Researcher: The target is a bacterial aminotransferase class III-fold pyridoxal phosphate-dependent enzyme.

Target sequence: MDSNRCGRMEILARDGENKLARCSCGSLHLALPYATLHFTESQLIALSRLVNAGLEAIHRQASASSSEFSPATSADRGPLQ

Starting minibinder: MSDEEIERRVEEFRRALEANREELKRMIAEQGLEGEEADRAADDVIRILAAGYRRYLRELKRRQS

Computed backbone of the complex, before any changes:
């Protein structure tokens, strides 16, 4: 049951034993030492929403309490408080 | 874009994934992983996605130079 209909896989990243590869058909394969995860296009859209939601939450938190967010990275902002 | 900015964005990306860890674990569970294996897989997924994002940002930097 090996329907390798994509035909090609591009390695996007490696982290130790883990591999992230993209098939030419758009699916994402995440190879782990103990499992291989397959993300369909719809799951990739859901993952993208996860990342965007998390980034927006971090940016909202930074706007609501800018002093907590990044005292080191906001060195060029004036002494606002 | 500097290497320091890349690392900052990668860390923000990783934290965004961690903030949505429970939904990520649900996506992993659909693949058949159980309990502690799903938890470990979430950690591994976050790490490899962050590594992929770092490579993506390095390629953007390379194109800009």
């Amino acid at each position: 049951m090996d329907s390798n209909r994509c035909g090609r896989m591009e390695i996007l990243a490696r982290d130790g034993e883990n591999k992230l590869a993209r098939c030419s058909c758009g699916s994402l394969h995440l190879a782990l030492p103990y499992a291989t995860l397959h993300f369909t296009e719809s799951q990739l859209i859901a993952l993208s929403r996860l990342v965007n939601a998390g980034l927006e939450a971090i940016h909202r938190q930074a706007s609501a309490s800018s002093s907590e967010f990044s005292p080191a990275t906001s060195a060029d902002r004036g002494p606002l408080q | 874009m500097s290497d320091e900015e890349i690392e900052r964005r990668v860390e923000e990306f990783r934290r965004a994934l961690e903030a949505n860890r429970e939904e990520l674990k649900r996506m992993i569970a659909e693949q058949g992983l159980e309990g502690e294996e799903a938890d470990r897989a979430a950690d591994d997924v976050i790490r490899i996605l962050a590594a992929g994002y770092r490579r993506y940002l390095r390629e953007l930097k390379r194109r800009q130079s």

Modeller: All structures and outcomes here are computed predictions, not measurements.

Researcher: The first mutant combines Q31N in the binder's first helix with G52A and R55N in its second. What happens?

Modeller: The modelled interaction gets stronger, and all three are kept. The starting binder has no reliable placement, but now N31 rests against target L37 and hydrogen-bonds to the backbone of target H38. A52 meets target L12, whose backbone hydrogen-bonds with N55. This mutant alone cannot show which change matters.

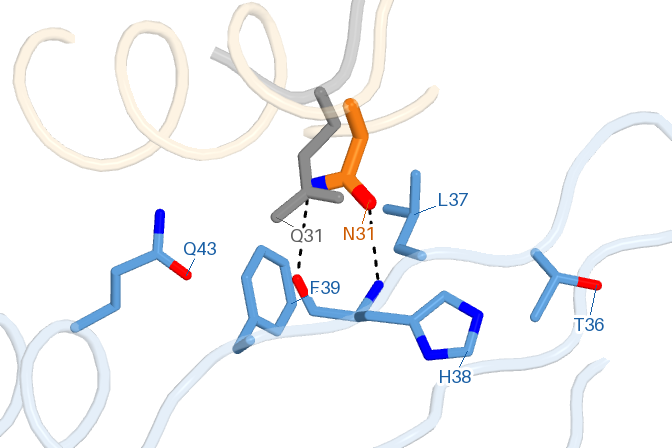
Q31N near target L37 and H38, with the old side chain gray, the new one orange and target residues blue. Throughout, dashed lines are the polar contacts of just the one model drawn; some don't hold up in repeat predictions, and the text doesn't count them.

Researcher: What about N31I?

Modeller: The predicted interaction becomes much weaker, with no dependable pose. Isoleucine's side chain cannot hydrogen-bond to target H38, a likely reason.

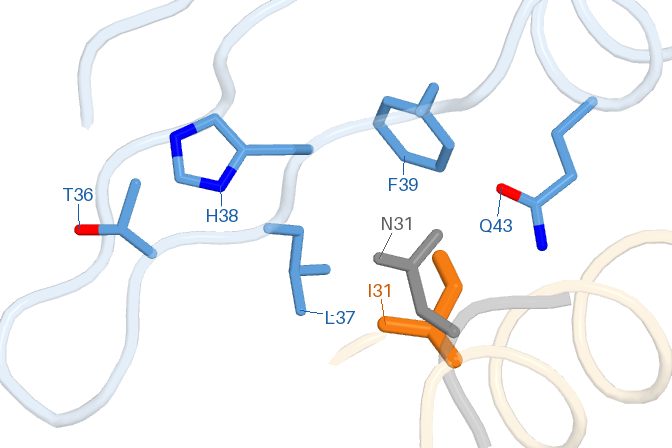
N31I beside target L37 and H38.

Researcher: And E23Q and L24K in the first helix, with V45Y in the second?

Modeller: Together they greatly weaken the modelled interaction and leave the placement uncertain. E23 originally touches target L50, L24 grazes target L47, and V45 meets target L30. Added charge or bulk may fit poorly among these leucines.

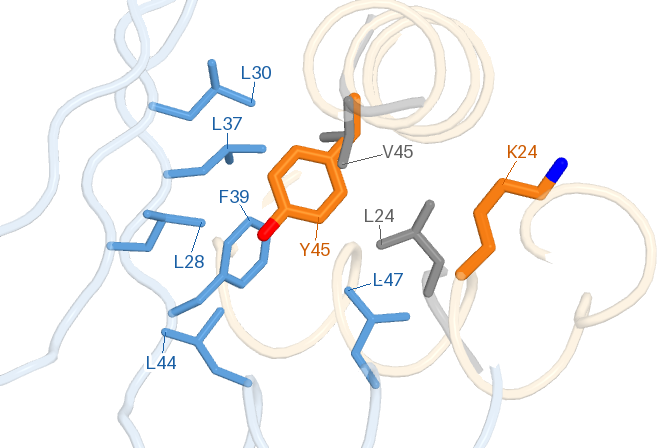
V45Y and L24K overlaid on the earlier pose, near target L30, F39 and L47.

Researcher: How do N20D, E23V and N55L fare?

Modeller: Predicted binding is weaker, and no clear pose emerges. The replaced asparagines hydrogen-bond to the target backbone, N20 at L50 and N55 at L12. Neither new side chain can donate such a bond, though the change to E23, against target L50, could also contribute.

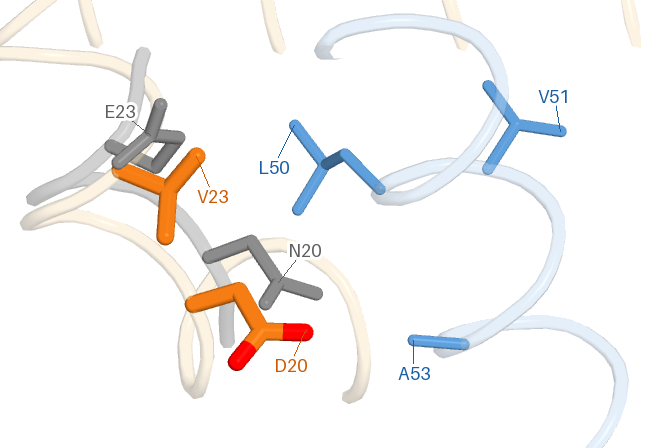
N20D and E23V near target L50 and V51.

Researcher: Does E37D, in the second helix, change anything?

Modeller: The modelled interaction is about the same, so E37 stays. Neither acid makes lasting contact with the target. Binder A16 loses its contact with target V51 at no evident cost.

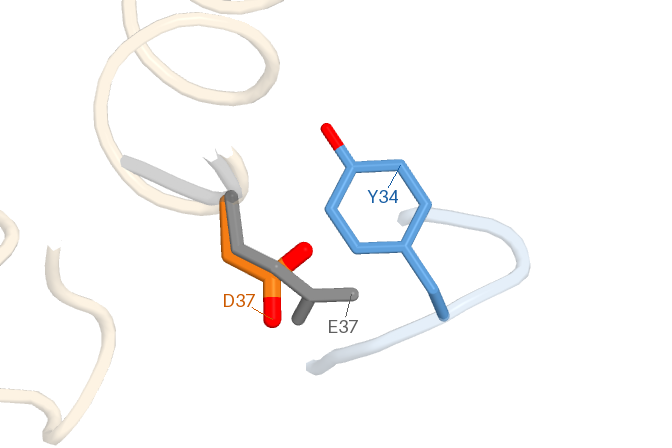
E37D with target Y34.

Researcher: What does D44L do?

Modeller: It makes the modelled interaction far weaker and the pose unreliable. D44 sits against target L32 and hydrogen-bonds to target Y34. Leucine could supply packing but not that bond, suggesting the polar group matters.

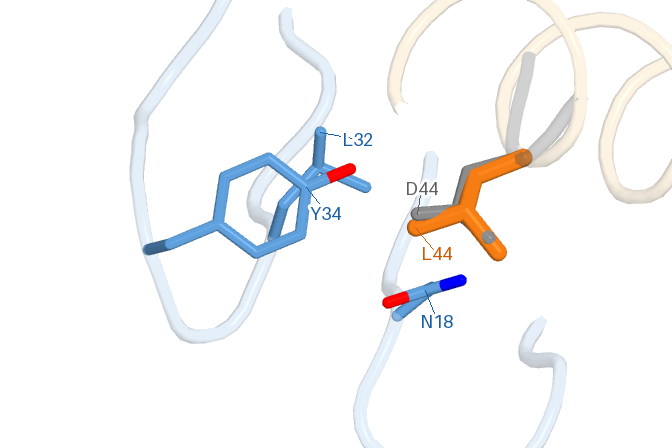
D44L overlaid on the earlier pose, near target L32 and Y34.

Researcher: Suppose N31Q restores the starting glutamine.

Modeller: Predicted strength hardly changes, and N31 is retained. Glutamine keeps the contact with target L37 and the backbone bond to target H38, and also packs against that histidine, while binder L17 loses target L47. Either amide serves, so the first mutant's gain probably comes from G52A, R55N or both.

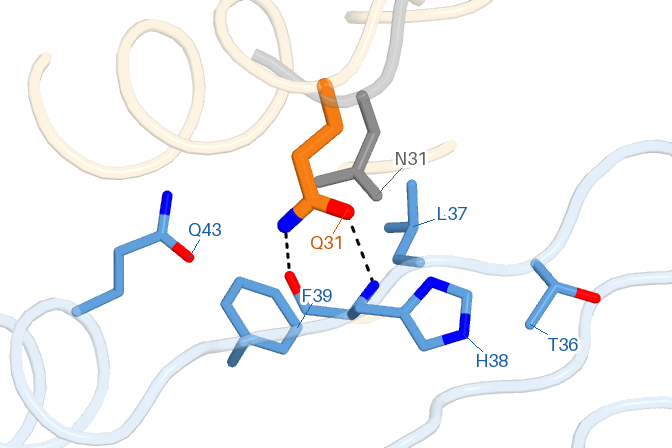
N31Q beside target L37 and H38.

Researcher: What about A16W, in the first helix?

Modeller: The modelled interaction weakens. Alanine nestles against target V51 and L55, whereas the tryptophan mutant cannot be placed reliably. There may be too little room for its rings.

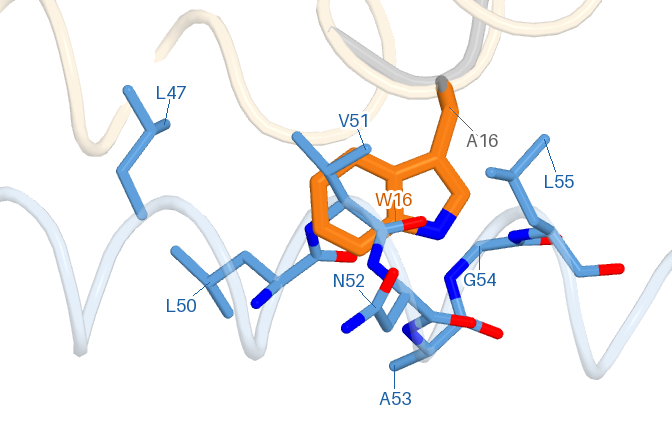
A16W overlaid on the earlier pose, near target V51 and L55.

Researcher: And R47L, in the second?

Modeller: There is little change in predicted binding, and R47 remains. Its salt bridge to target D15 gives way to a glancing leucine contact, and binder A52 loses target L12. The salt bridge appears dispensable, perhaps because exposed charges interact nearly as well with water.

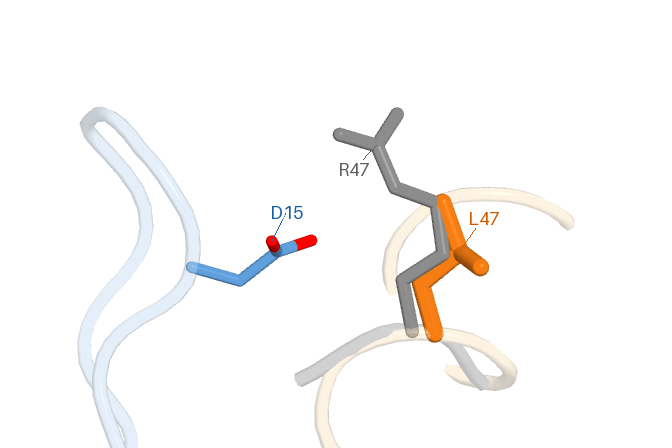
R47L beside target D15.

Researcher: How does A52V compare?

Modeller: It gives a weaker modelled interaction, without a settled pose. Alanine fits against target L12, where branched valine may be crowded. Valine is also less favorable in a helix.

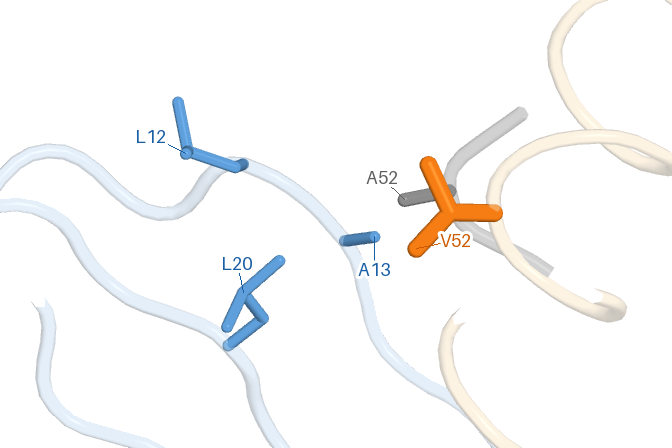
A52V near target L12, A13 and L20.

Researcher: What happens with N20W and N31Y together?

Modeller: Predicted binding gets much weaker, and the placement becomes uncertain. Large rings replace two amides that bond to the target backbone at L50 and H38. Lost bonds or added bulk at either site could be responsible.

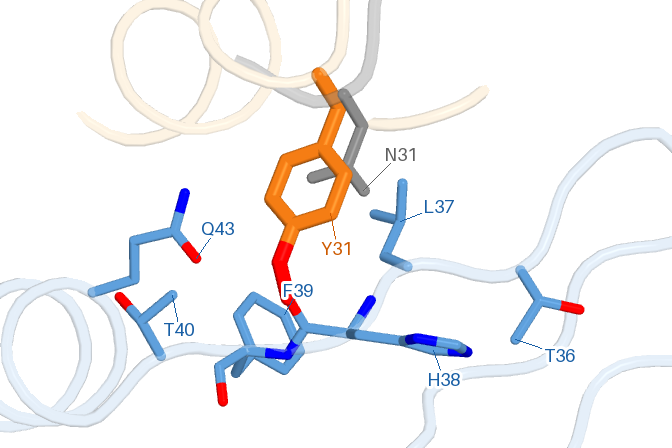
N31Y near target L37, H38 and F39.

Researcher: Does reversing a charge with E23R matter?

Modeller: The modelled interaction holds roughly steady, so E23 stays. Both side chains lie against target L50, suggesting that their hydrocarbon stems matter more than their charges.

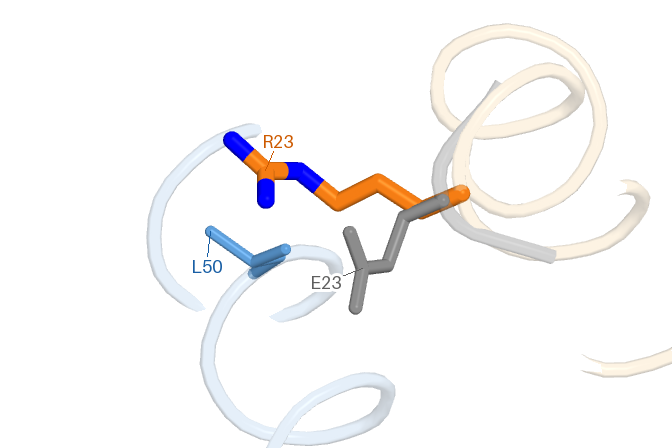
E23R beside target L50.

Researcher: And N55W?

Modeller: That weakens the predicted interaction and leaves no trustworthy pose. Tryptophan probably cannot reproduce asparagine's bond to the backbone of target L12, consistent with the mutant containing N55L.

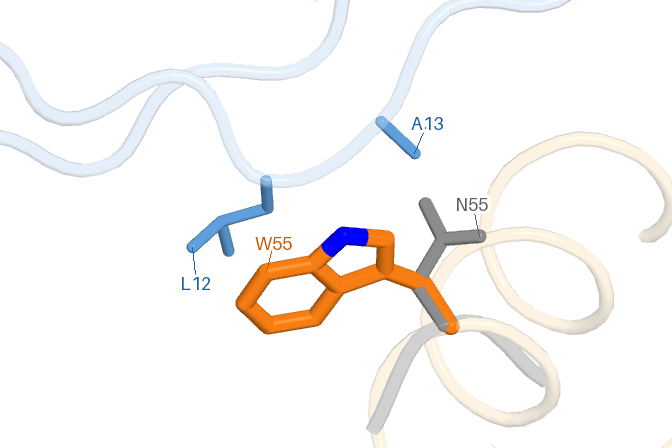
N55W overlaid on the earlier pose, near target L12 and A13.

Researcher: What about L33E, in the binder's loop, with A52L?

Modeller: The modelled interaction is far weaker, with the placement unresolved. L33E puts a charge where leucine meets target A35, and A52L adds bulk against target L12. Crowding would agree with A52V, but the two effects cannot be separated.

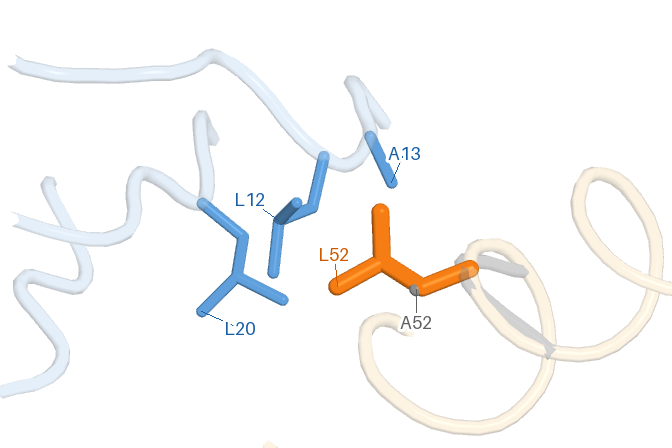
A52L overlaid on the earlier pose, near target L12, A13 and L20.

Researcher: What does L49F do in the second helix?

Modeller: It strengthens the modelled interaction and joins the best design so far. Leucine only brushes target L20, L28 and L47, while phenylalanine packs against target L20, L28 and F39. The ring seems to fill a hydrophobic space that leucine leaves partly empty.

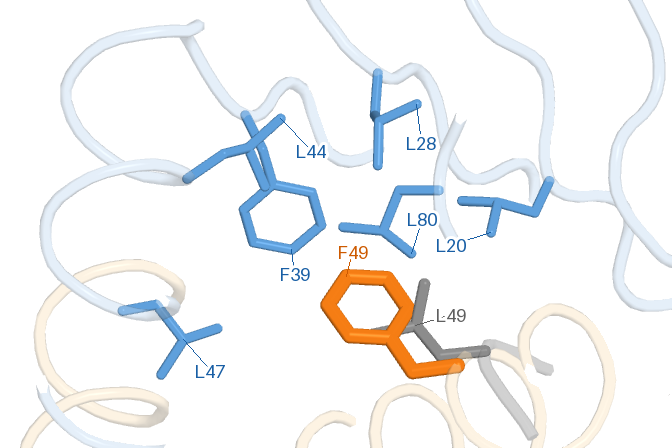
L49F among target L20, L28 and F39.

Researcher: And V45A, one helical turn away?

Modeller: Predicted binding gets stronger, so A45 is carried forward. Valine packs against target L30 and F39, whereas alanine just skims L30. Elsewhere, binder E23 gains target L47 and binder I28 gains target F39, although binder A16 loses target V51. The smaller side chain may let the first helix settle differently.

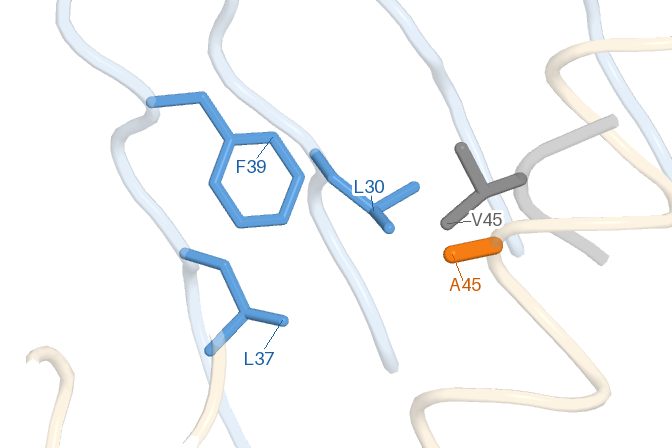
V45A near target L30, L37 and F39.

Researcher: How do A51V and Y53Q fare in that same second helix?

Modeller: The pair makes the modelled interaction stronger, and both are kept. Binder V51 packs against target A13, which alanine hardly reaches. Q53 trades tyrosine's faint contact with target R77 for faint ones with target S74, G78 and P79. Binder A16 regains target V51, and binder A52 adds target P79. Either mutation could drive the gain.

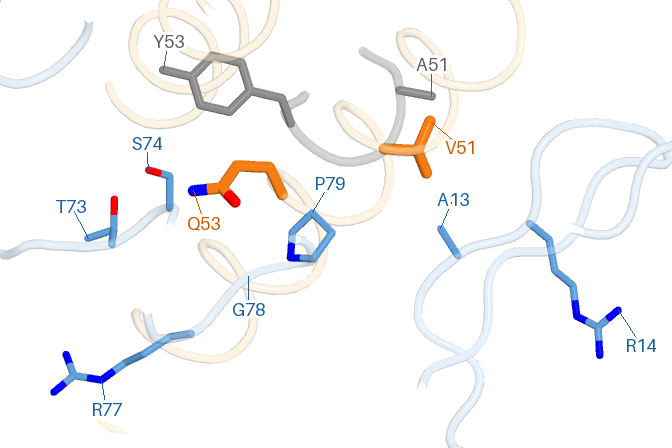
A51V and Y53Q near target A13, S74, R77, G78 and P79.

Researcher: What about V51E on the binder?

Modeller: Predicted strength is essentially unchanged, and valine stays. Glutamate also rests against target A13, and binder Y56 gains a hydrogen bond to the backbone of target D76. The position apparently tolerates a charge.

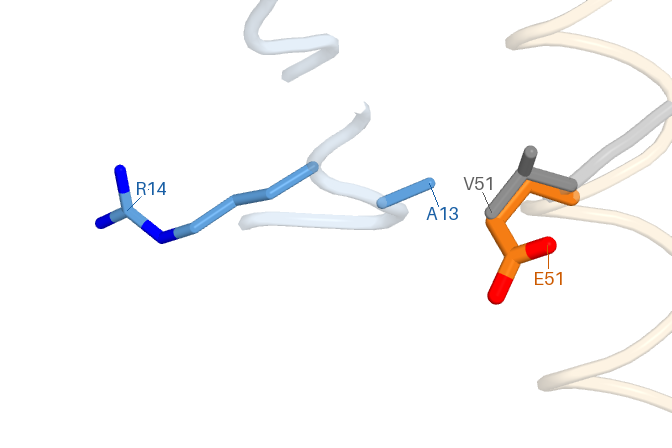
Binder V51E beside target A13 and R14.

Researcher: Which design is best overall?

Modeller: The one carrying Q31N, V45A, L49F, A51V, G52A, Y53Q and R55N. Its modelled interaction is far stronger than the starting design's, and its interface is confidently predicted.

Final sequence: MSDEEIERRVEEFRRALEANREELKRMIAENGLEGEEADRAADDAIRIFAVAQRNYLRELKRRQS

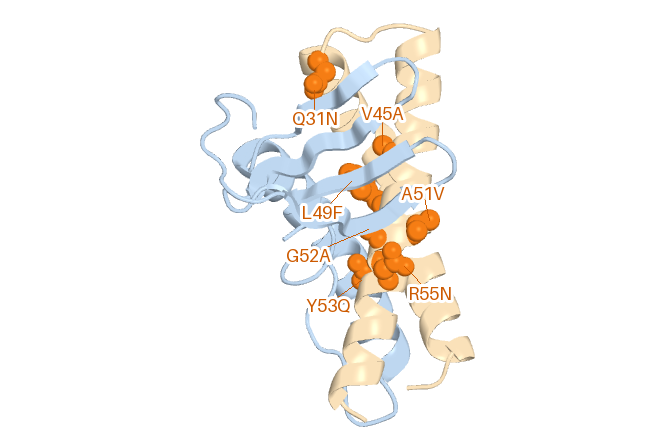
The final complex, with the target pale blue, the binder pale orange and side chains that differ from the start as orange spheres.

Researcher: What does this target want from a binder?

Modeller: The predictions favor a hydrophobic center, with binder F49 against target L20, L28 and F39, and binder I48 lying across the target's strands. Binder F13, A16, L17 and M27 cover the target helix from Q43 to L55. Small side chains are preferred at binder positions 16, 45 and 52.

Around that center, they favor hydrogen-bonding groups: an amide at binder position 31 for the backbone of target H38, D44 for target Y34, and N55 for the backbone of target L12. Binder positions 23, 37, 47 and 51 tolerate some variation. The changes to avoid are enlarging the three alanines and replacing those hydrogen-bonding groups with hydrophobic side chains.